Mutational analysis of a minibinder designed against cytidine deaminase

Target, cytidine deaminase: MNGFELTEQKINQLVELALRARERAYVPYSHFRVGACLMSTNGTLYCGCNIENASYTPTNCAERTAVFKAVYEGERQFSAIAVASDSENFTAPCGVCRQVLAEFCDAEMPVICINRAGEYKILALGELLPLAFSKKDME

Starting minibinder: NQVDYVFELLDKALTEEDEISRGYYFYHGIMEAMYAIMISKANGKSEADLARLEYLQYIAGEALESGDEELYYAAKEEAIRILNQ

Modelled complex:
Amino acid sequence: MNGFELTEQKINQLVELALRARERAYVPYSHFRVGACLMSTNGTLYCGCNIENASYTPTNCAERTAVFKAVYEGERQFSAIAVASDSENFTAPCGVCRQVLAEFCDAEMPVICINRAGEYKILALGELLPLAFSKKDME
Amino acid sequence: NQVDYVFELLDKALTEEDEISRGYYFYHGIMEAMYAIMISKANGKSEADLARLEYLQYIAGEALESGDEELYYAAKEEAIRILNQ
């Protein structure tokens, strides 16, 4: 499995899969769909979508769905994640998902943020962490 | 702070007329509220206070879904009161 290098071809694959994953969302409450595709360092891809719950708290974000599937399969190291949604703006992970990603991923990991039109921007996870907290932020 | 961010999102969800933008604010507001409760737990809030905060998240979500401003602000006010204890 040597497909983990983040080439333009891999980026396009991740974007397509995140957009496709968005279509699977279960969002009866927000009506806001999110899809994600996570790439392990060995090149294996894990997709996820947001899965809402009537009591809200058990709601699972797309990124977390992808991470949990990957971890269940034995993965611990990741090379990139693509996140798509219904937003016209480029989609970034939510606070819980930023924290879950930070557990496994370094600040340099690419986050491919996709808008509704399928355009994307790539940010390092560390650029998104100002909205996340660390153990130092917990007082 | 995280609590301010949560209510920035949820307040916008209450008033936003564009359905997609409202969905964004609602969804992210709920997810960031979960994060705020995680922070409160780490900061030593009692289990009773945490359970109440979780319930208030649910009530705020129901209020936003139905457009009930009075219920939303009641839930917000109580949540802020608990967080400031």

All structures and effects on binding described here are computed predictions, and none has been tested by experiment.

1. The binder mutation p.Glu62Asp is predicted to be neutral, and the starting design remains the parent. Glu62, in helix 3, lies against target Tyr56 and hydrogen-bonds to it, whereas aspartate, one methylene shorter, hardly reaches the ring. Elsewhere, binder Tyr35 gains a hydrogen bond to the backbone of target Ala132. The bond to Tyr56 appears dispensable, at least while the position stays acidic.

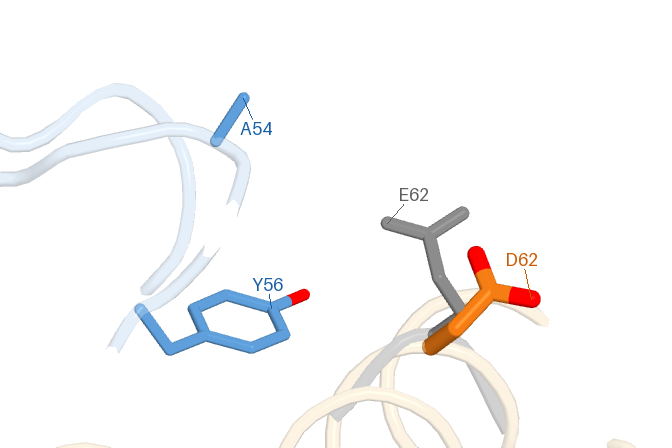
Binder p.Glu62Asp, with the old side chain in gray, the new one in orange, and target Ala54 and Tyr56 in blue. Dashes in these pictures mark polar contacts in a single prediction; the description keeps to bonds found in a majority of the models.

2. With p.Ile20Tyr, the modelled interaction gets weaker, and the variant is set aside. Ile20, in binder helix 2, rests against Asp86 in a target loop. The tyrosine cannot be placed reliably, so poor accommodation of its larger ring is only a possible explanation.

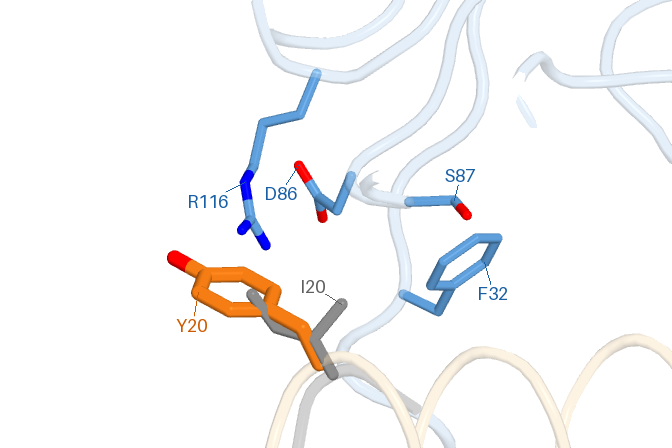
Binder p.Ile20Tyr with target Phe32, Asp86, Ser87 and Arg116.

3. The mutation p.Tyr35Phe is predicted to be harmless, but does not displace the parent. Tyr35, in binder helix 2, contacts target Gly95, Val96, Gln99 and Phe133 and hydrogen-bonds to Gln99. Phenylalanine lacks the hydroxyl and keeps only the Gly95 and Val96 contacts, suggesting that a ring lying on this target helix matters more than the hydrogen bond.

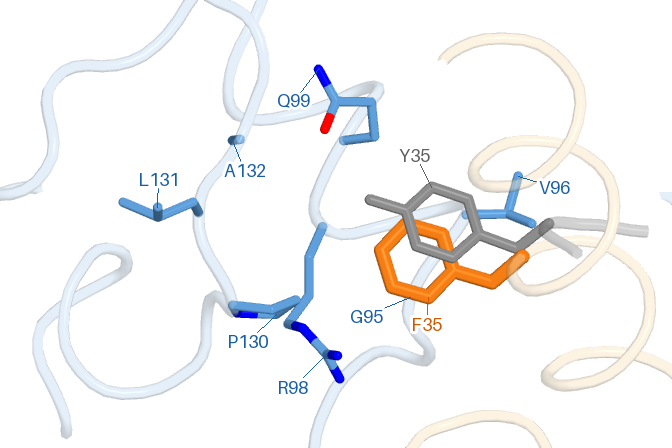
Binder p.Tyr35Phe with target residues including Gly95, Val96, Gln99 and Ala132.

4. Combining p.Met34Glu and p.Tyr58Lys leaves predicted binding essentially unchanged, and neither is kept. In binder helix 2, Met34 touches target Thr57 and Thr59, while glutamate instead forms a salt bridge with target Arg64 and meets Val96. In helix 3, Lys58 retains the tyrosine's contact with target Ser55 but not with Tyr56, which also loses its hydrogen bond to binder Glu62. The mutations may offset each other, or each may matter little.

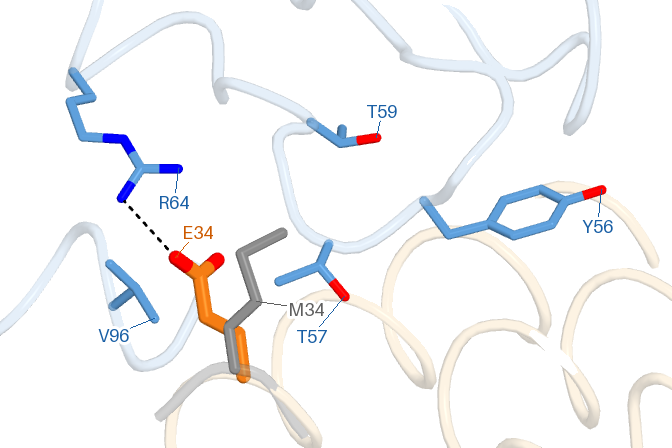
Binder p.Met34Glu with target Thr57, Thr59, Arg64 and Val96.

5. The pair p.Gln57Thr and p.Glu65Val gives a predicted gain, and this variant becomes the parent. Both sites are in binder helix 3, and both exchange a hydrogen bond for packing: binder residue 57 against the target's own Thr57, and binder residue 65 against target Tyr56. Short, branched side chains may cover this loop at a lower desolvation cost than long polar ones, although neither mutation can be credited separately.

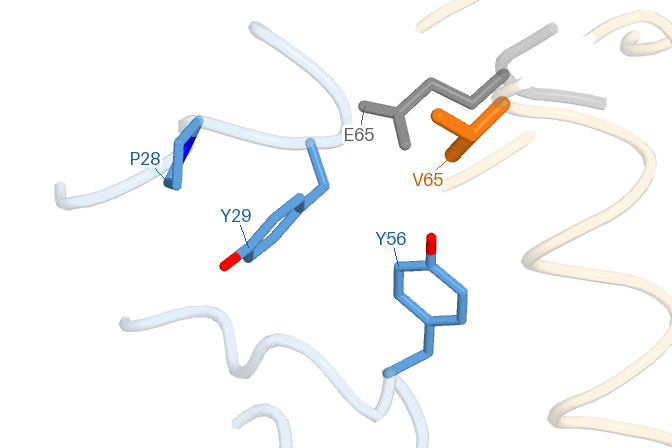
Binder p.Glu65Val with target Pro28, Tyr29 and Tyr56.

6. For p.Met31Gln, the predicted effect is neutral, so the parent stands. Met31, in binder helix 2, contacts target Thr59 and Cys94, and glutamine keeps only Cys94. Binder Ile39 and Asn43 meanwhile come to rest on target Met138. A polar side chain of similar length seems tolerable here, though the added contacts could mask a cost.

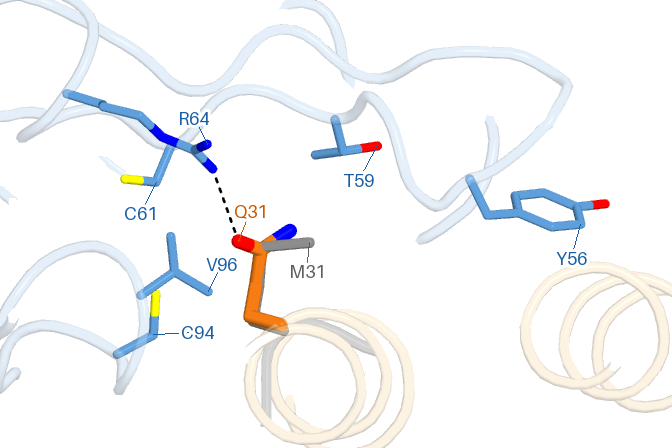
Binder p.Met31Gln with target Thr59, Cys61, Cys94 and neighbouring residues.

7. Introducing p.Glu62Tyr is predicted to be deleterious, and the glutamate is retained. The new ring only grazes target Tyr56, giving up the original packing and hydrogen bond. Binder Glu54 also loses its packing and hydrogen bond with target Thr57, while binder Ile39 gains contact with target Phe133. Since aspartate at position 62 forgoes the Tyr56 bond without penalty, the loss more plausibly reflects the missing charge, the added bulk or the disturbance at Glu54.

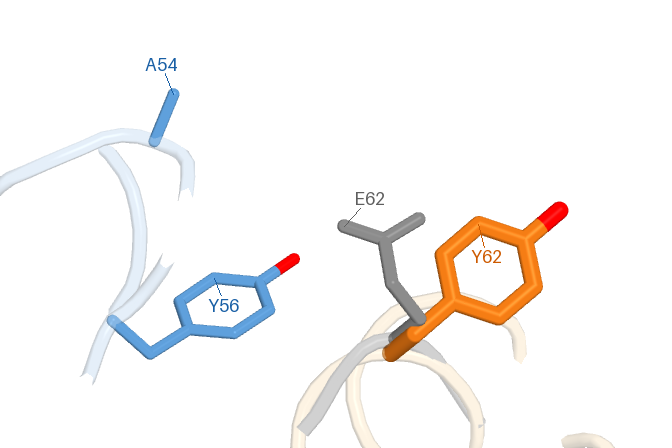
Binder p.Glu62Tyr with target Ala54 and Tyr56.

8. The mutation p.Ile20Asp brings a predicted loss and is not carried forward. Aspartate forms a salt bridge with target Arg116 in place of the isoleucine's packing against target Asp86. The ion pair may not repay the lost packing, particularly as it puts a negative charge in the neighbourhood of another carboxylate.

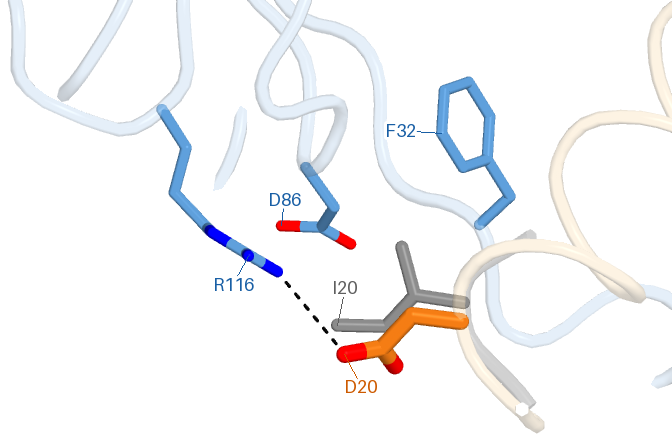
Binder p.Ile20Asp with target Phe32, Asp86 and Arg116.

9. With p.His28Tyr, the modelled interaction gets much stronger, making this variant the new parent. His28, in binder helix 2, only brushes target Phe32, Ala92 and Cys94. Tyrosine settles against Phe32 and Cys94, and binder Glu32 gains packing on Cys94 as well. The larger ring probably fills a space between two target loops that histidine leaves partly empty, burying nonpolar surface on both sides.

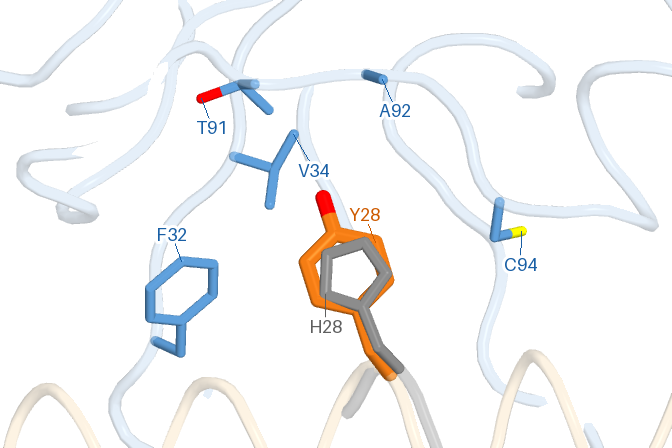
Binder p.His28Tyr with target Phe32, Val34, Thr91, Ala92 and Cys94.

10. Together, p.Asn1His and p.Tyr28Met cause a large predicted loss, and both are rejected. At the binder's N terminus, Asn1 has only marginal contact with target Asp137, and histidine finds no stable partner. Binder Met28 still reaches target Cys94 but not Phe32. Loss of the aromatic contact is the likelier cause, in line with variant 9, although the mutations are not separated.

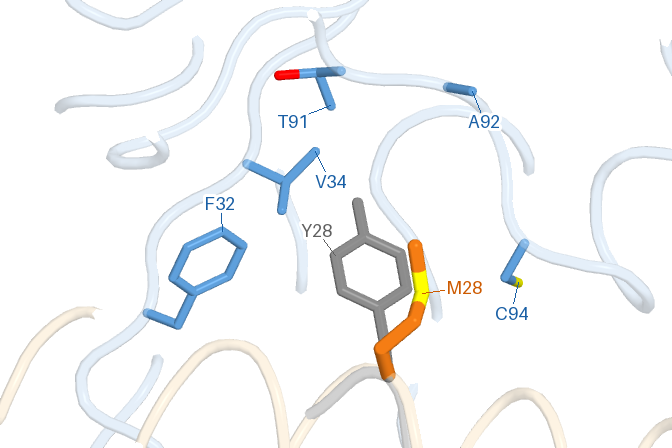
Binder p.Tyr28Met with target Phe32, Val34, Thr91, Ala92 and Cys94.

11. The variant carrying p.Ile20Thr and p.Tyr58Lys is predicted to be neutral, leaving the parent in place. Binder Thr20 contacts target Phe32 and Asp86, as Ile20 does in this parent, perhaps because both side chains branch at the beta carbon. Binder Lys58 again keeps target Ser55 and releases Tyr56, and the hydrogen bond between binder Glu62 and Tyr56 again disappears without evident cost.

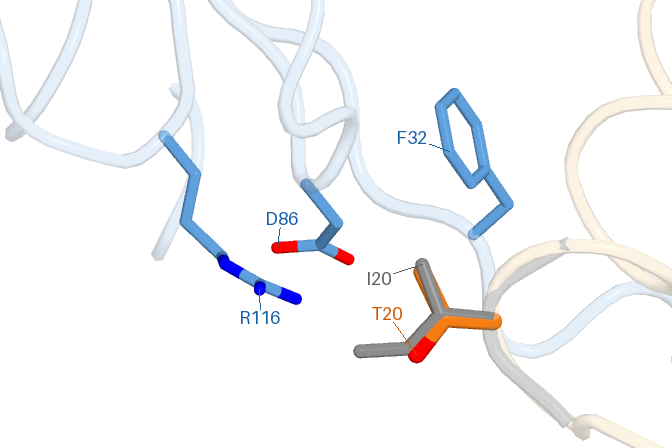
Binder p.Ile20Thr with target Phe32, Asp86 and Arg116.

12. Pairing p.Glu54Gln with p.Glu62Gly is predicted to be strongly deleterious, and the parent is kept. These glutamates in binder helix 3 each provide packing and a hydrogen bond, Glu54 with target Thr57 and Glu62 with target Tyr56. Neither replacement is modelled with confidence, so the new contacts offer no explanation. Removing two negative charges and placing a flexible glycine within a helix could both contribute.

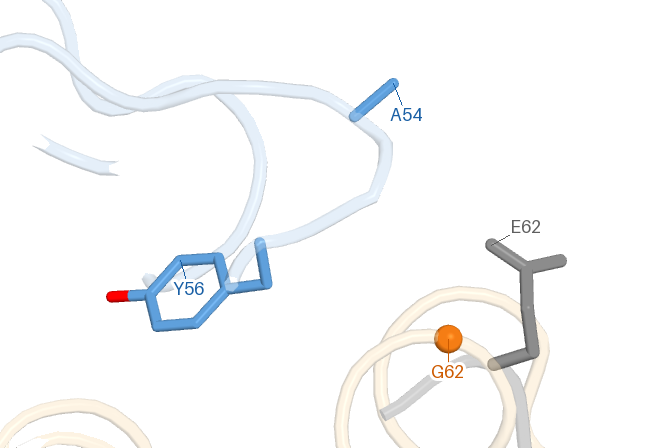
Binder p.Glu62Gly with target Ala54 and Tyr56.

13. When p.Met38Thr and p.Asn43Trp are made in binder helix 2, the modelled interaction gets weaker, and neither is adopted. Met38 lies against target Gln99, a contact the shorter threonine does not maintain. Binder residue 43 has no lasting target contact as either asparagine or tryptophan. Lost reach at position 38 is a plausible cause, but a cost from the bulky tryptophan cannot be excluded.

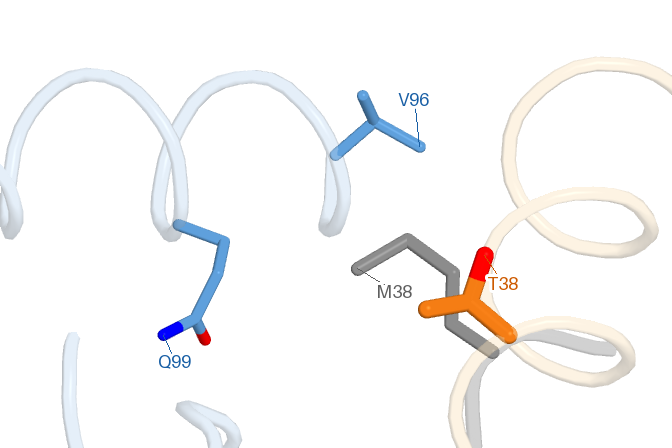
Binder p.Met38Thr with target Val96 and Gln99.

14. The combination of p.Glu19Asp and p.Tyr35Phe produces no appreciable predicted change, and the parent stays. Shortening binder Glu19, in helix 2, removes a glancing contact with target His31. Binder Phe35 preserves the packing on target Gly95, Val96, Gln99 and Phe133 and loses only the hydrogen bond to the Ala132 backbone. As in variant 3, the ring appears sufficient without its hydroxyl.

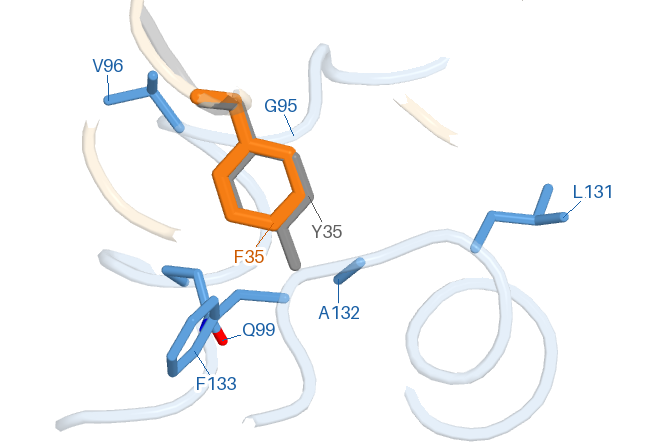
Binder p.Tyr35Phe with target Gly95, Val96, Gln99, Ala132 and Phe133.

15. Jointly, p.Ala42Met and p.Glu62Met are predicted to be harmful and are dropped. In binder helix 2, Met42 reaches target Met138, where alanine has no consistent contact. Binder Met62, however, scarcely meets target Tyr56 and lacks the glutamate's hydrogen bond. The result fits a preference for an acidic residue at position 62, though the effect of Met42 alone is unknown.

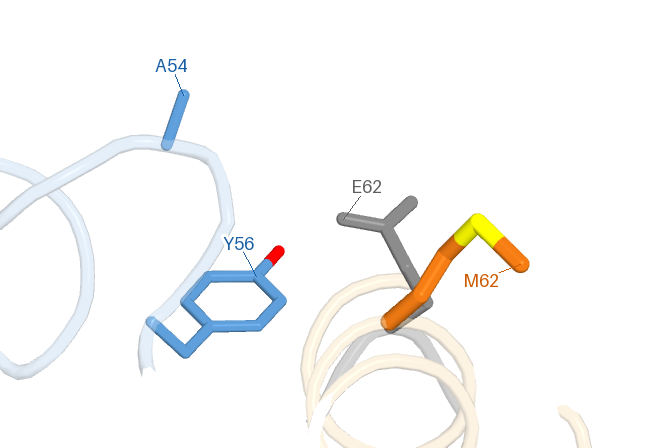
Binder p.Glu62Met with target Ala54 and Tyr56.

16. For p.Glu19Asn with p.Tyr27Gln, the predicted loss is large, and the parent is unchanged. Binder residue 19 gives up only its faint contact with target His31. Tyr27, in binder helix 2, nestles among target Phe32, Val34, Asn50 and Thr59, whereas glutamine hydrogen-bonds to target Ser30, Asn50, Glu52 and the Phe32 backbone. Binder Tyr28 loses its packing on Phe32 and bonds to the backbone of target Ala92, while binder Ile30 and Met31 gain contact with target Thr57 and Val96, respectively. The new polar bonds probably cannot replace the aromatic packing, although position 27 is not tested alone.

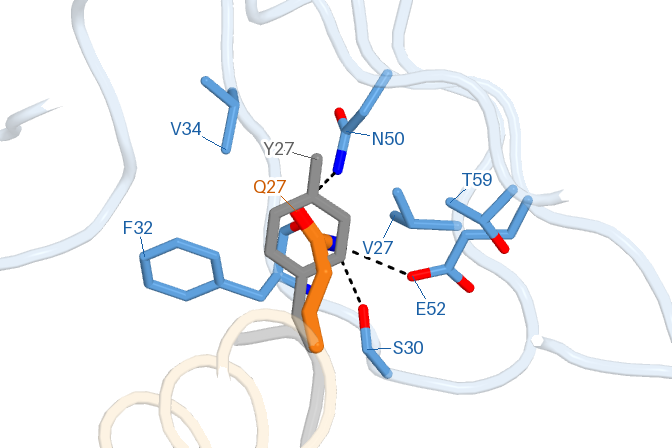
Binder p.Tyr27Gln with target Ser30, Phe32, Val34, Asn50, Glu52 and Thr59.

17. Repeated in the current parent, p.Ile20Tyr is again predicted to be harmful and is not retained. Binder Ile20 touches both Phe32 and Asp86 of the target, but tyrosine touches only Asp86. Taken with the aspartate and threonine variants, this suggests that the site suits a compact, beta-branched side chain.

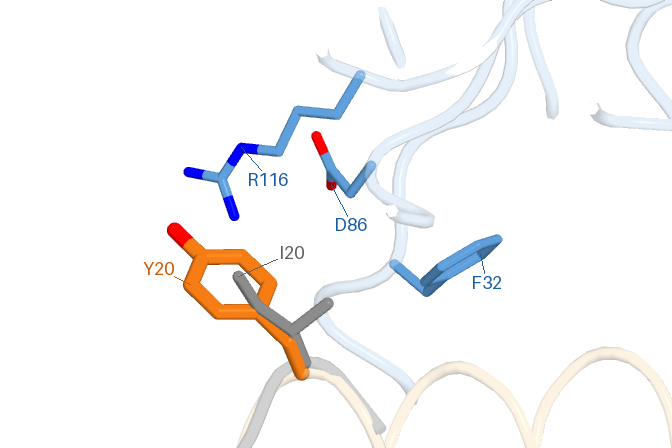
Binder p.Ile20Tyr with target Phe32, Asp86 and Arg116.

18. The helix 3 mutations p.Thr57Ser and p.Gly61Leu yield a predicted loss, and the parent is retained. Lacking threonine's methyl group, binder Ser57 no longer stays against target Thr57, while binder Leu61 packs against target Tyr56, which glycine hardly reaches. Binder Tyr28 gains a hydrogen bond to the backbone of target Ala92, and binder Met31 and Met34 pick up target Cys61 and Val96. Conversely, binder Ile20, Met38 and Glu54 lose packing on target Phe32, Gln99 and Thr57, respectively. Such scattered changes suggest a shift in how the binder sits, which either mutation could cause.

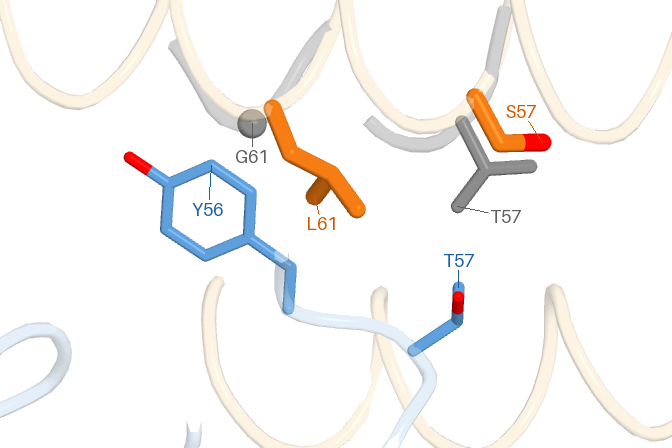
Binder p.Thr57Ser and p.Gly61Leu with target Tyr56 and Thr57.

The best design overall is variant 9, which carries p.His28Tyr, p.Gln57Thr and p.Glu65Val. It shows a large predicted gain over the starting design, and its interface is modelled with confidence.

Its sequence: NQVDYVFELLDKALTEEDEISRGYYFYYGIMEAMYAIMISKANGKSEADLARLEYLTYIAGEALVSGDEELYYAAKEEAIRILNQ

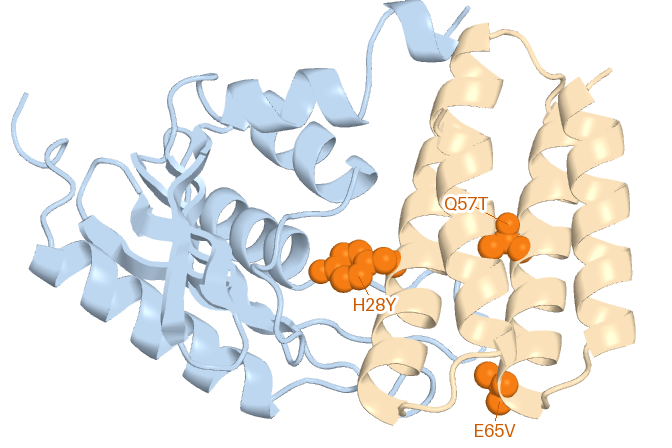
The whole final complex, with the target in pale blue, the binder in pale orange and the side chains that differ from the start as orange spheres.

Against this target, the predictions favor aromatic packing from binder helix 2. Tyr28 spans target Phe32 and Cys94, and its neighbour Tyr27 occupies the site lined by target Phe32, Val34, Asn50 and Thr59. At binder position 35, either tyrosine or phenylalanine serves to cover target Gly95 and Val96. Binder position 20 suits isoleucine and appears to accept threonine, and a long side chain at binder position 38 seems useful for reaching target Gln99. Binder positions 31 and 34 also contact the target but tolerate the polar replacements tried.

Along helix 3, the predictions favor the short, branched pair Thr57 and Val65 against target Thr57 and Tyr56, with binder Glu54 retained and an acidic residue at position 62. Position 58 appears more permissive. They disfavor tyrosine or aspartate at binder position 20 and tyrosine at 62. On the evidence of paired mutations, they also disfavor nonaromatic residues at 27 or 28, glycine or methionine at 62, and serine at 57 combined with leucine at 61. No variant that trades packing for a new salt bridge or hydrogen bond gives a predicted gain.